Nanobody substitutions at the ZapE interface

The nanobody covers a surface of ZapE, a cell division protein from Gammaproteobacteria, that runs from an arginine-rich strand across an exposed loop to short helical segments. CDR3 lies by the strand, CDR1 by the loop, and CDR2 between the loop and the helices. All structures and binding effects here are computed estimates that have not been tested experimentally.

The target sequence, possibly a single domain of ZapE, is: MTINHRRLPVRKKADNVIWMDFAVLFDGPRATSDYIELAEQYAVIIVSDLPVLNEESENPARRFLNFVDELYDQKVQLILSTDVALEKVYQGNTLKFEFVRVRSRLNEMQTPAYLAA

The starting nanobody is: EVQLLESGGGLVQAGDSLRLSCAASGRTDSIYVMGWFRQAPGKEREFVAAIYLTLGRPYYADSVKGRFTISRDNAKNTVYLQMNSLKPEDTAIYYCAAAADSSGYDIYEADEYGYWGQGTQVTVSS

Co-folded model of the target and the binder:
């Protein structure tokens, strides 16, 4: 798949749904414009293999925050796969408060009002 | 720029193990993925394994899953390919490859990698 003239490896895609690994989206030089384009094209985005994030992974963590913000603003449904509880995903210090906000937004993104928009 | 130096190739018997190393030098702070490709005589270069360096997430070709393990040591700017249960079909020149800010978003495609090593020969006799 190509986003902003760059290839993006996907696990699967359909007209309205795309499935990608966490590392593909966030462990690389992705720009916010890539996330905007994904949010415009798909109603449902599935992200698998969400790891524990800490001070050694602050850039992927920051990109993930930007991604969730964009999906939330555009009313895109986000489905996450992780082996740890969401409250334990971020173990760093710099982004503690941002991750509190992200968990709140992820919870709201599961409500009937959000899903009907 | 970035230079890649492979080591660890050789001649082994089927069922044996080898460990390949690839050390990166130069402007290594821009590298986000390193991987291994291989090329057998008369065939196209094919993907073997790759690892995202910050998160350490590995990916493998189906033909090597369960037998090969890629790992990284970011302090040494080095990735390793542990190759177990080697088969004659694994005989090839193994190339280390790296993707940086201006190259490679599709880790399975060789043309997405901007930096390449010279290759190391692995020969598996039956």
């Amino acid at each position: 798949m190509t986003i902003n003239h760059r290839r993006l490896p996907v696990r699967k895609k359909a007209d309205n749904v795309i499935w990608m690994d966490f590392a593909v989206l966030f462990d690389g030089p992705r720009a916010t414009s890539d996330y905007i384009e994904l949010a415009e094209q798909y109603a449902v985005i599935i992200v698998s293999d969400l790891p524990v994030l800490n001070e050694e992974s602050e850039n992927p963590a920051r990109r993930f925050l930007n991604f969730v913000d964009e999906l939330y603003d555009q009313k895109v449904q986000l489905i996450l796969s992780t082996d740890v509880a969401l409250e334990k995903v971020y173990q760093g210090n710099t982004l503690k408060f941002e991750f509190v906000r992200v968990r709140s937004r992820l919870n709201e993104m599961q409500t009937p009002a959000y899903l009907a928009a | 720029e970035v230079q890649l130096l492979e080591s660890g190739g050789g001649l082994v018997q089927a069922g044996d193990s080898l460990r390949l190393s690839c050390a990166a030098s130069g402007r290594t702070d821009s590298i986000y993925v390193m991987g291994w490709f291989r090329q057998a005589p008369g065939k196209e270069r094919e993907f073997v394994a790759a690892i995202y360096l910050t998160l350490g997430r590995p990916y493998y070709a189906d033909s090597v899953k369960g037998r090969f393990t890629i790992s990284r040591d970011n302090a040494k700017n080095t990735v390793y390919l542990q190759m177990n249960s080697l088969k004659p079909e694994d005989t090839a020149i193994y190339y280390c490859a790296a993707a940086a800010d201006s190259s490679g978003y599709d880790i399975y495609e060789a043309d997405e990698y901007g930096y390449w090593g010279q290759g190391t020969q692995v020969t598996v006799s039956s």

Numbering is sequential along each chain and follows no antibody scheme. All substitutions are in the nanobody, and each design is compared with the parent sequence, the best one up to that point.

The first design combines Thr54Gly, Asp101Lys and Asp106Tyr, and its predicted binding is weaker. In the parent, Thr54 of CDR2 hydrogen-bonds to target Asp27 through both backbone and side chain and rests against target Ser57 and Pro60. In CDR3, Asp101 grazes target Pro29 and Asp106 lies against target Arg7. The variant cannot be placed reliably, so its contacts are unknown, but glycine leaves no side chain to fill the space at 54.

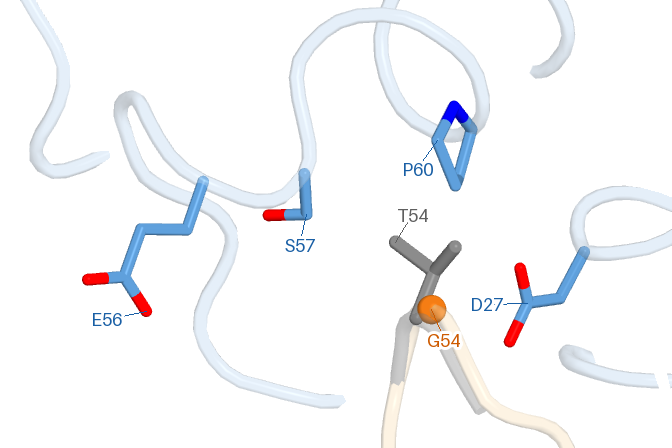
Thr54Gly is shown with the old side chain in gray, the new residue in orange and target Asp27, Ser57 and Pro60 in blue. Here and below, any dashes link polar atoms that lie close in one sampled model; a bond that most other predictions lack is treated as absent in the text.

With Tyr32Trp, Tyr105Phe and Asp111Glu, predicted binding is about the same. Trp32 in CDR1 covers target Gly28 and Pro29 as tyrosine does. Phe105, lacking a hydroxyl, loses the hydrogen bonds to target Arg6 and the Pro29 backbone and only skims the nearby surface. Glu111 gives up a faint contact with target Arg7. The Tyr105 hydrogen bonds therefore seem dispensable, unless another change offsets their loss. The parent stays.

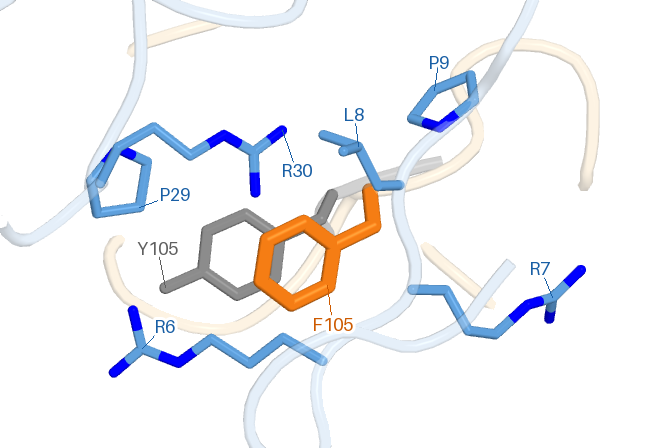
Tyr105Phe is shown with target Arg6, Pro29 and Arg30.

Thr54Gly paired with Glu109Gln comes out behind in the prediction, and no dependable pose emerges. Since Glu109 only brushes target Arg7 in the parent, the likelier cause is the missing threonine side chain beside target Asp27 and Pro60.

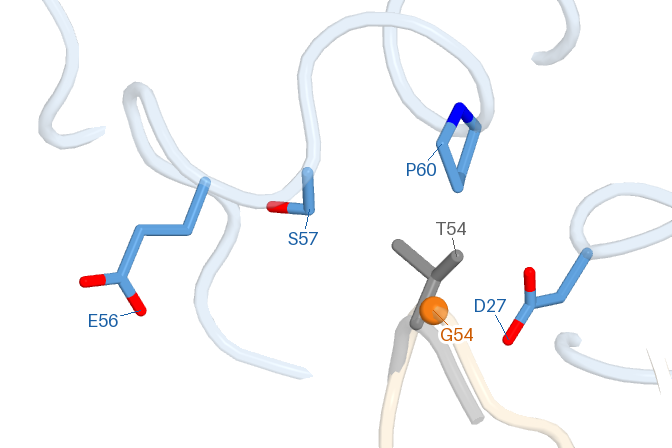
Thr54Gly is shown with target Asp27, Ser57 and Pro60.

The design with Thr54Ser, Gly56Phe and Tyr59Trp is expected to be a much weaker binder. Serine keeps the hydroxyl at 54 but drops the methyl group, phenylalanine adds bulk at the edge of target Asp27, and tryptophan replaces a tyrosine that hydrogen-bonds to target Asp21. With the pose uncertain, any of these could be responsible.

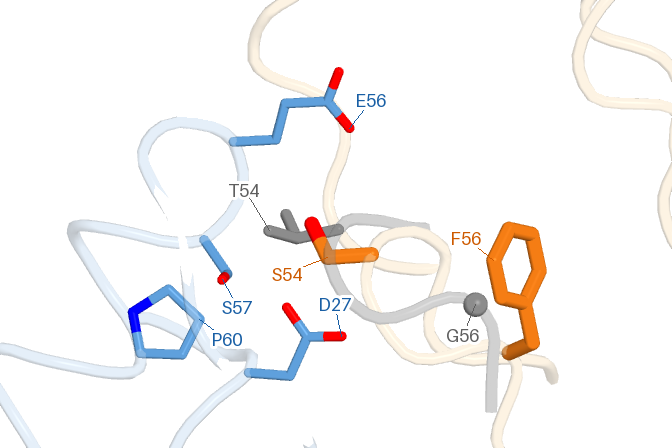
Thr54Ser and Gly56Phe are shown with target Asp27, Ser57 and Pro60.

For Tyr32Glu with Tyr105Arg, the predicted effect is strongly negative, and the model finds no convincing placement. Glutamate removes the ring over target Gly28 and Pro29, while arginine puts a positive charge at a position bordered by target Arg6 and Arg30. Lost packing and repulsion are both plausible.

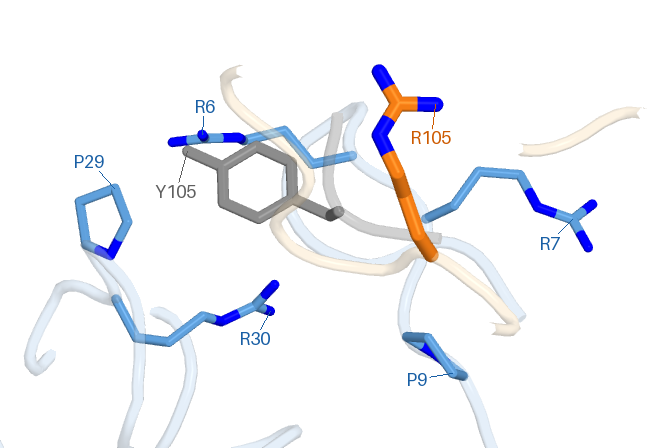
Tyr105Arg is shown with target Arg6, Pro29 and Arg30.

The combination of Arg57Lys, Tyr105Gln and Asp106Tyr comes out ahead in the prediction. Lys57 keeps the contact with target Ala23 and forms a salt bridge with target Asp49, which arginine only leans against. Tyr106 extends along target Arg7, Leu8 and Pro9, whereas aspartate reaches just Arg7. Gln105 loses the tyrosine's hydrogen bonds and makes only light contact. The new ion pair and broader packing probably outweigh that loss. All three substitutions enter the parent sequence.

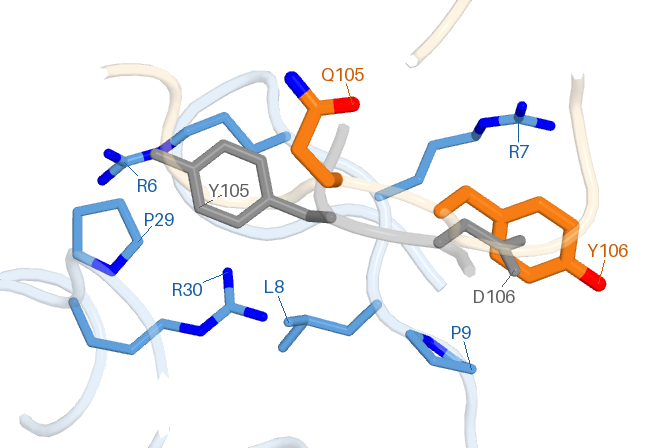
Tyr105Gln and Asp106Tyr are shown with target Arg6, Arg7, Leu8, Pro9 and Arg30.

Predicted binding is much weaker with Tyr32Val, Tyr52Met and Ser103Thr. Ser103 has no stable contact to lose, but Tyr32 covers target Gly28 and Pro29, and Tyr52 lies against target Ala23 and Asp27. The variant has no trustworthy pose, perhaps because aliphatic side chains cannot replace those broad, flat rings.

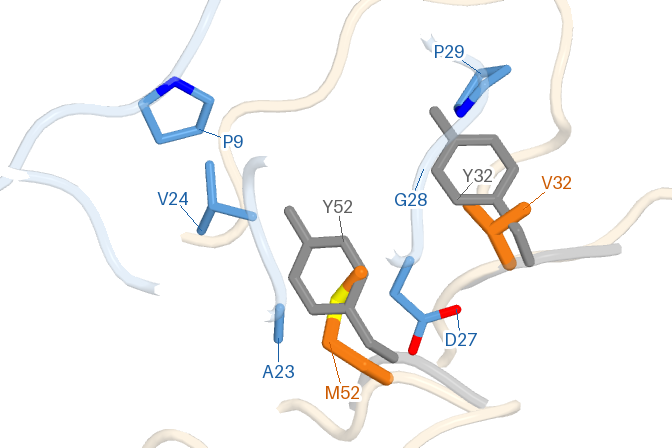
Tyr52Met and Tyr32Val are shown with target Ala23, Asp27, Gly28 and Pro29.

A design carrying Tyr52Leu, Thr54Gly and Leu55Phe falls far behind in the prediction, with its position unresolved. All three parent residues meet target Asp27. Leu55 hydrogen-bonds to it through the backbone and also nestles against target Phe22, Ala23 and Pro60. Phenylalanine may be too large there, although the side chains altered at 52 and 54 could equally explain the result.

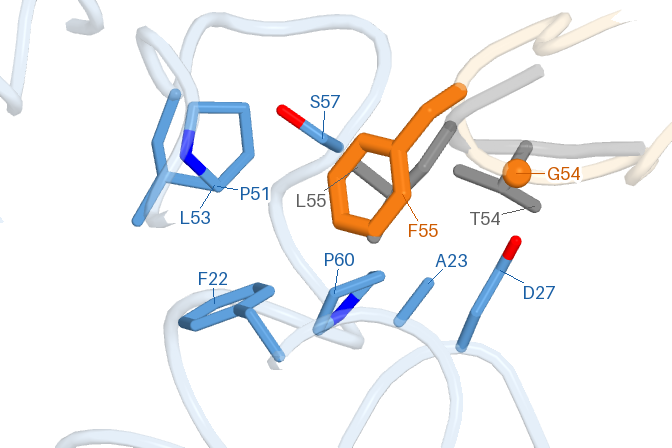
Leu55Phe and Thr54Gly are shown with target Phe22, Ala23, Asp27 and Pro60.

Thr54Val with Glu112Asp is expected to be a stronger binder. Valine has threonine's branched shape with a methyl in place of the hydroxyl. It gives up the side-chain hydrogen bond to target Asp27 but keeps the backbone one and fits against target Asp27, Ser57 and Pro60, suggesting that shape matters more than polarity here. Asp112 makes a salt bridge with target Arg7, a contact that Glu112 has in the starting design but lacks in the current parent. Tyr52 also gains contact with target Val24, and Gln105 with target Leu8. Both substitutions are carried forward, and their contributions cannot be separated.

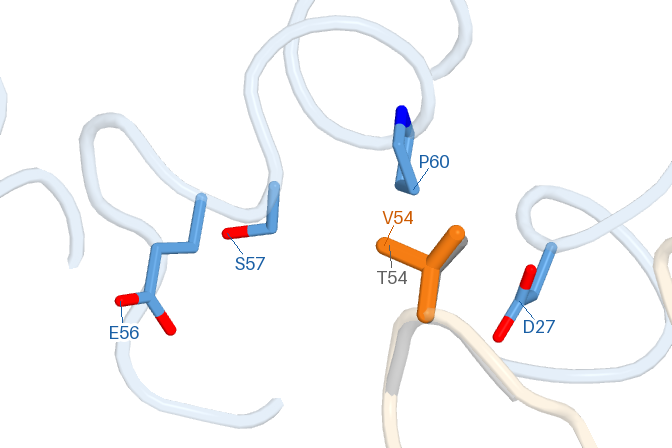
Thr54Val is shown with target Asp27, Ser57 and Pro60.

Tyr52Trp, Tyr106Gln and Glu109Lys together have a large negative predicted effect and yield no reliable pose. Tryptophan may crowd the space that Tyr52 fills by target Ala23, Val24 and Asp27. Glutamine removes the ring along target Arg7 to Pro9, and lysine brings a like charge near that arginine.

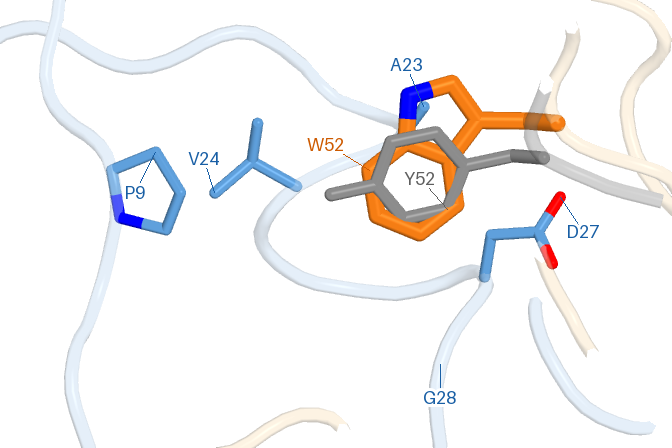
Tyr52Trp is shown with target Ala23, Val24 and Asp27.

With Val54Tyr and Tyr106Lys, predicted binding is far weaker and the docking is uncertain. Tyrosine is much larger than the valine tucked between target Asp27 and Pro60, and lysine trades aromatic packing for a positive charge beside target Arg7. Either could disrupt the fit.

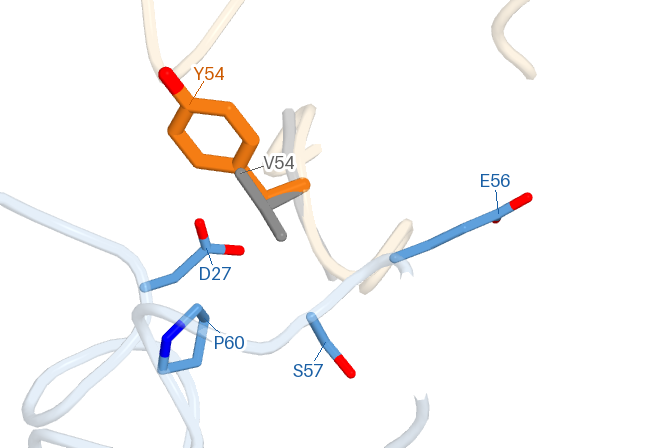
Val54Tyr is shown with target Asp27, Ser57 and Pro60.

The design with Tyr52Ile, Lys57Tyr and Tyr59His comes out far behind in the prediction and has no credible pose of its own. It removes the ring at 52, the charge that pairs with target Asp49, and the tyrosine that hydrogen-bonds to target Asp21. It also removes the like-charge approach of Lys57 to target Arg11, but any relief there appears insufficient.

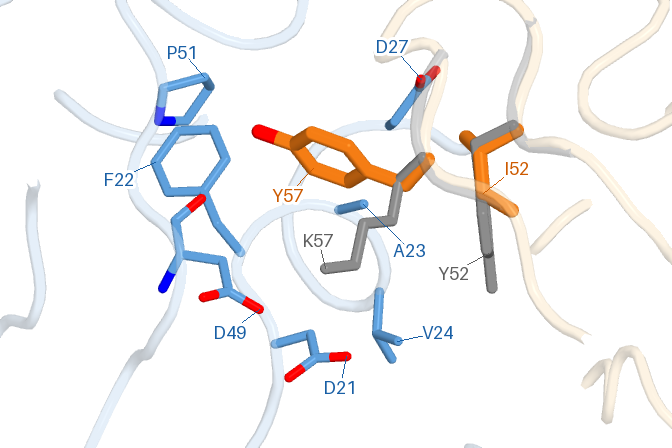
Lys57Tyr and Tyr52Ile, laid onto the parent's pose, are shown with target Asp21, Ala23, Asp27 and Asp49.

Leu53Asp, Leu55Phe and Tyr106Arg give what is expected to be a much weaker binder, which the model cannot position with confidence. Leu53 sits at the fringe of target Asp27, so aspartate may be repelled there, as may arginine at 106 by target Arg7. Phenylalanine again enlarges the residue beside target Phe22, Pro51 and Pro60.

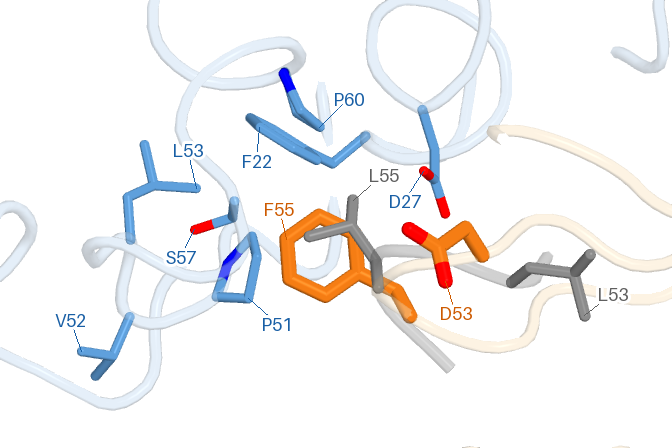
Leu55Phe and Leu53Asp are shown with target Phe22, Asp27, Pro51 and Pro60.

For Val54Leu, Glu109Asp and Asp112Leu, the predicted effect is strongly negative, with no settled pose. Leucine at 112 cannot form the salt bridge to target Arg7, while the change at 109 keeps the charge of a marginal contact. Leucine at 54 is longer than valine and branches farther from the backbone, so hydrophobicity alone may not be enough beside target Pro60.

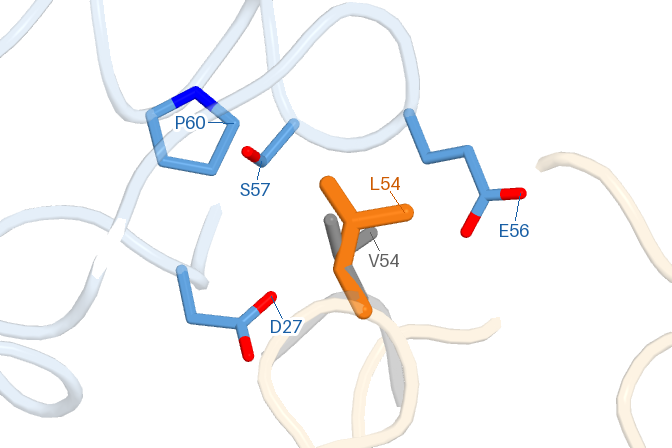
Val54Leu is shown with target Asp27, Ser57 and Pro60.

Combining Leu55Phe, Asp101Lys and Gln105Leu makes predicted binding much weaker and leaves the placement in doubt. In the current parent, Gln105 lies against target Arg6 and Leu8 and hydrogen-bonds to target Arg30, a bond leucine's side chain cannot make. Lysine replaces the aspartate resting on target Pro29, near the same arginines. Phe55 recurs here, though always accompanied by other changes.

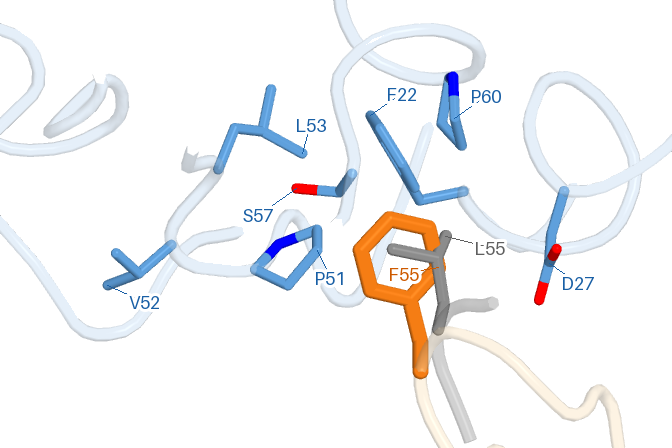
Leu55Phe is shown with target Phe22, Asp27, Pro51 and Pro60.

Tyr32Ala, Leu53Tyr and Tyr106Asp come out far behind in the prediction, without a dependable pose. The design removes the rings facing target Gly28 and Pro29 and target Arg7 to Pro9, and adds bulk near target Asp27. The starting design docks with Asp106, so that reversion alone seems unlikely to explain so large a loss.

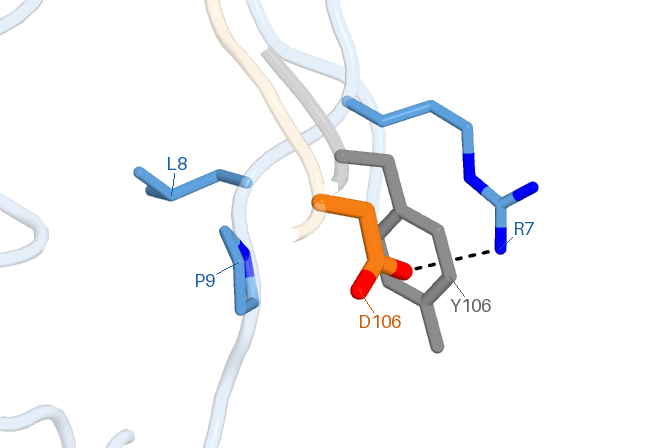
Tyr106Asp is shown with target Arg7, Leu8 and Pro9.

Predicted binding is also much weaker with Val54Tyr, Tyr59Phe and Tyr106Glu, and the pose is unresolved. Tyrosine may again overfill position 54, and Phe59 lacks the hydroxyl that bonds to target Asp21. Glu106 complements the charge of target Arg7 but probably covers Leu8 and Pro9 less well than a ring.

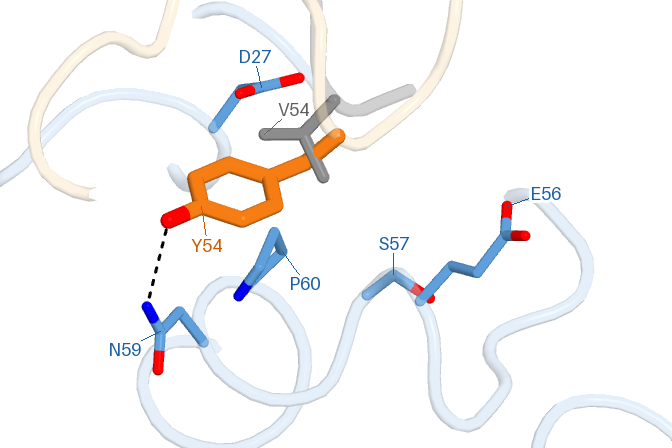
Val54Tyr is shown with target Asp27, Ser57 and Pro60.

With Tyr32Phe, Ala99Leu and Asp101Phe, the predicted effect is positive. Where Asp101 meets only target Pro29, Phe101 spreads across target Gly28, Pro29 and Arg30 and makes a backbone hydrogen bond to target Arg6. Phe32 keeps contact with target Gly28 but loses Pro29, and Leu99, like alanine, has no persistent target contact. The contacts point to Phe101 as the likely source of the gain, though it is not tried alone. All three substitutions are kept.

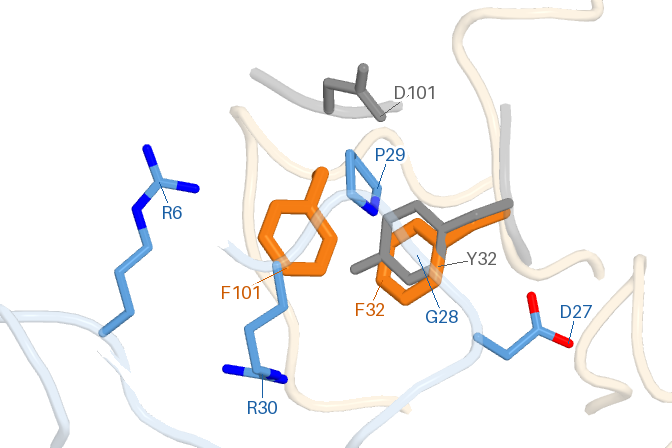
Asp101Phe and Tyr32Phe are shown with target Arg6, Gly28, Pro29 and Arg30.

This design is the best overall, carrying Tyr32Phe, Thr54Val, Arg57Lys, Ala99Leu, Asp101Phe, Tyr105Gln, Asp106Tyr and Glu112Asp. It is expected to be a much stronger binder than the starting nanobody, although its modeled interface is only moderately certain.

Its sequence is: EVQLLESGGGLVQAGDSLRLSCAASGRTDSIFVMGWFRQAPGKEREFVAAIYLVLGKPYYADSVKGRFTISRDNAKNTVYLQMNSLKPEDTAIYYCAALAFSSGQYIYEADDYGYWGQGTQVTVSS

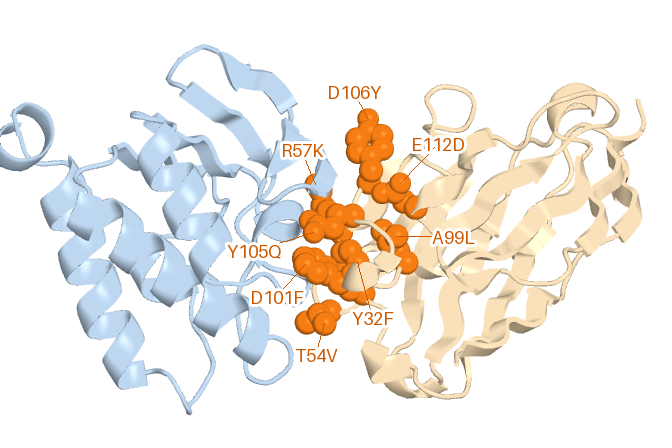
The whole final complex is shown with the target in pale blue, the nanobody in pale orange and the side chains that differ from the start as orange spheres.

The predictions favor a CDR2 that fits closely around target Asp27, with backbone hydrogen bonds from a small beta-branched residue at 54, valine or threonine, and from leucine at 55. They favor tyrosine at 52 against target Ala23 and Val24, lysine at 57 for target Asp49, and tyrosine at 59 for target Asp21. Aromatic rings at nanobody positions 32, 101 and 106 suit the target's Gly28 to Arg30 loop and Arg7 to Pro9 stretch, with neutral, polar glutamine at 105 reaching target Arg30. An acid at 112 can pair with target Arg7, but that salt bridge is not among the best design's steady contacts.

Because substitutions always come in groups, the warnings are inferences too. The predictions disfavor shrinking or enlarging residue 54, phenylalanine at 55, replacing Tyr52 or Tyr59, losing the ring at 32 or 106, and adding positive charge to CDR3 where it faces the target's arginines.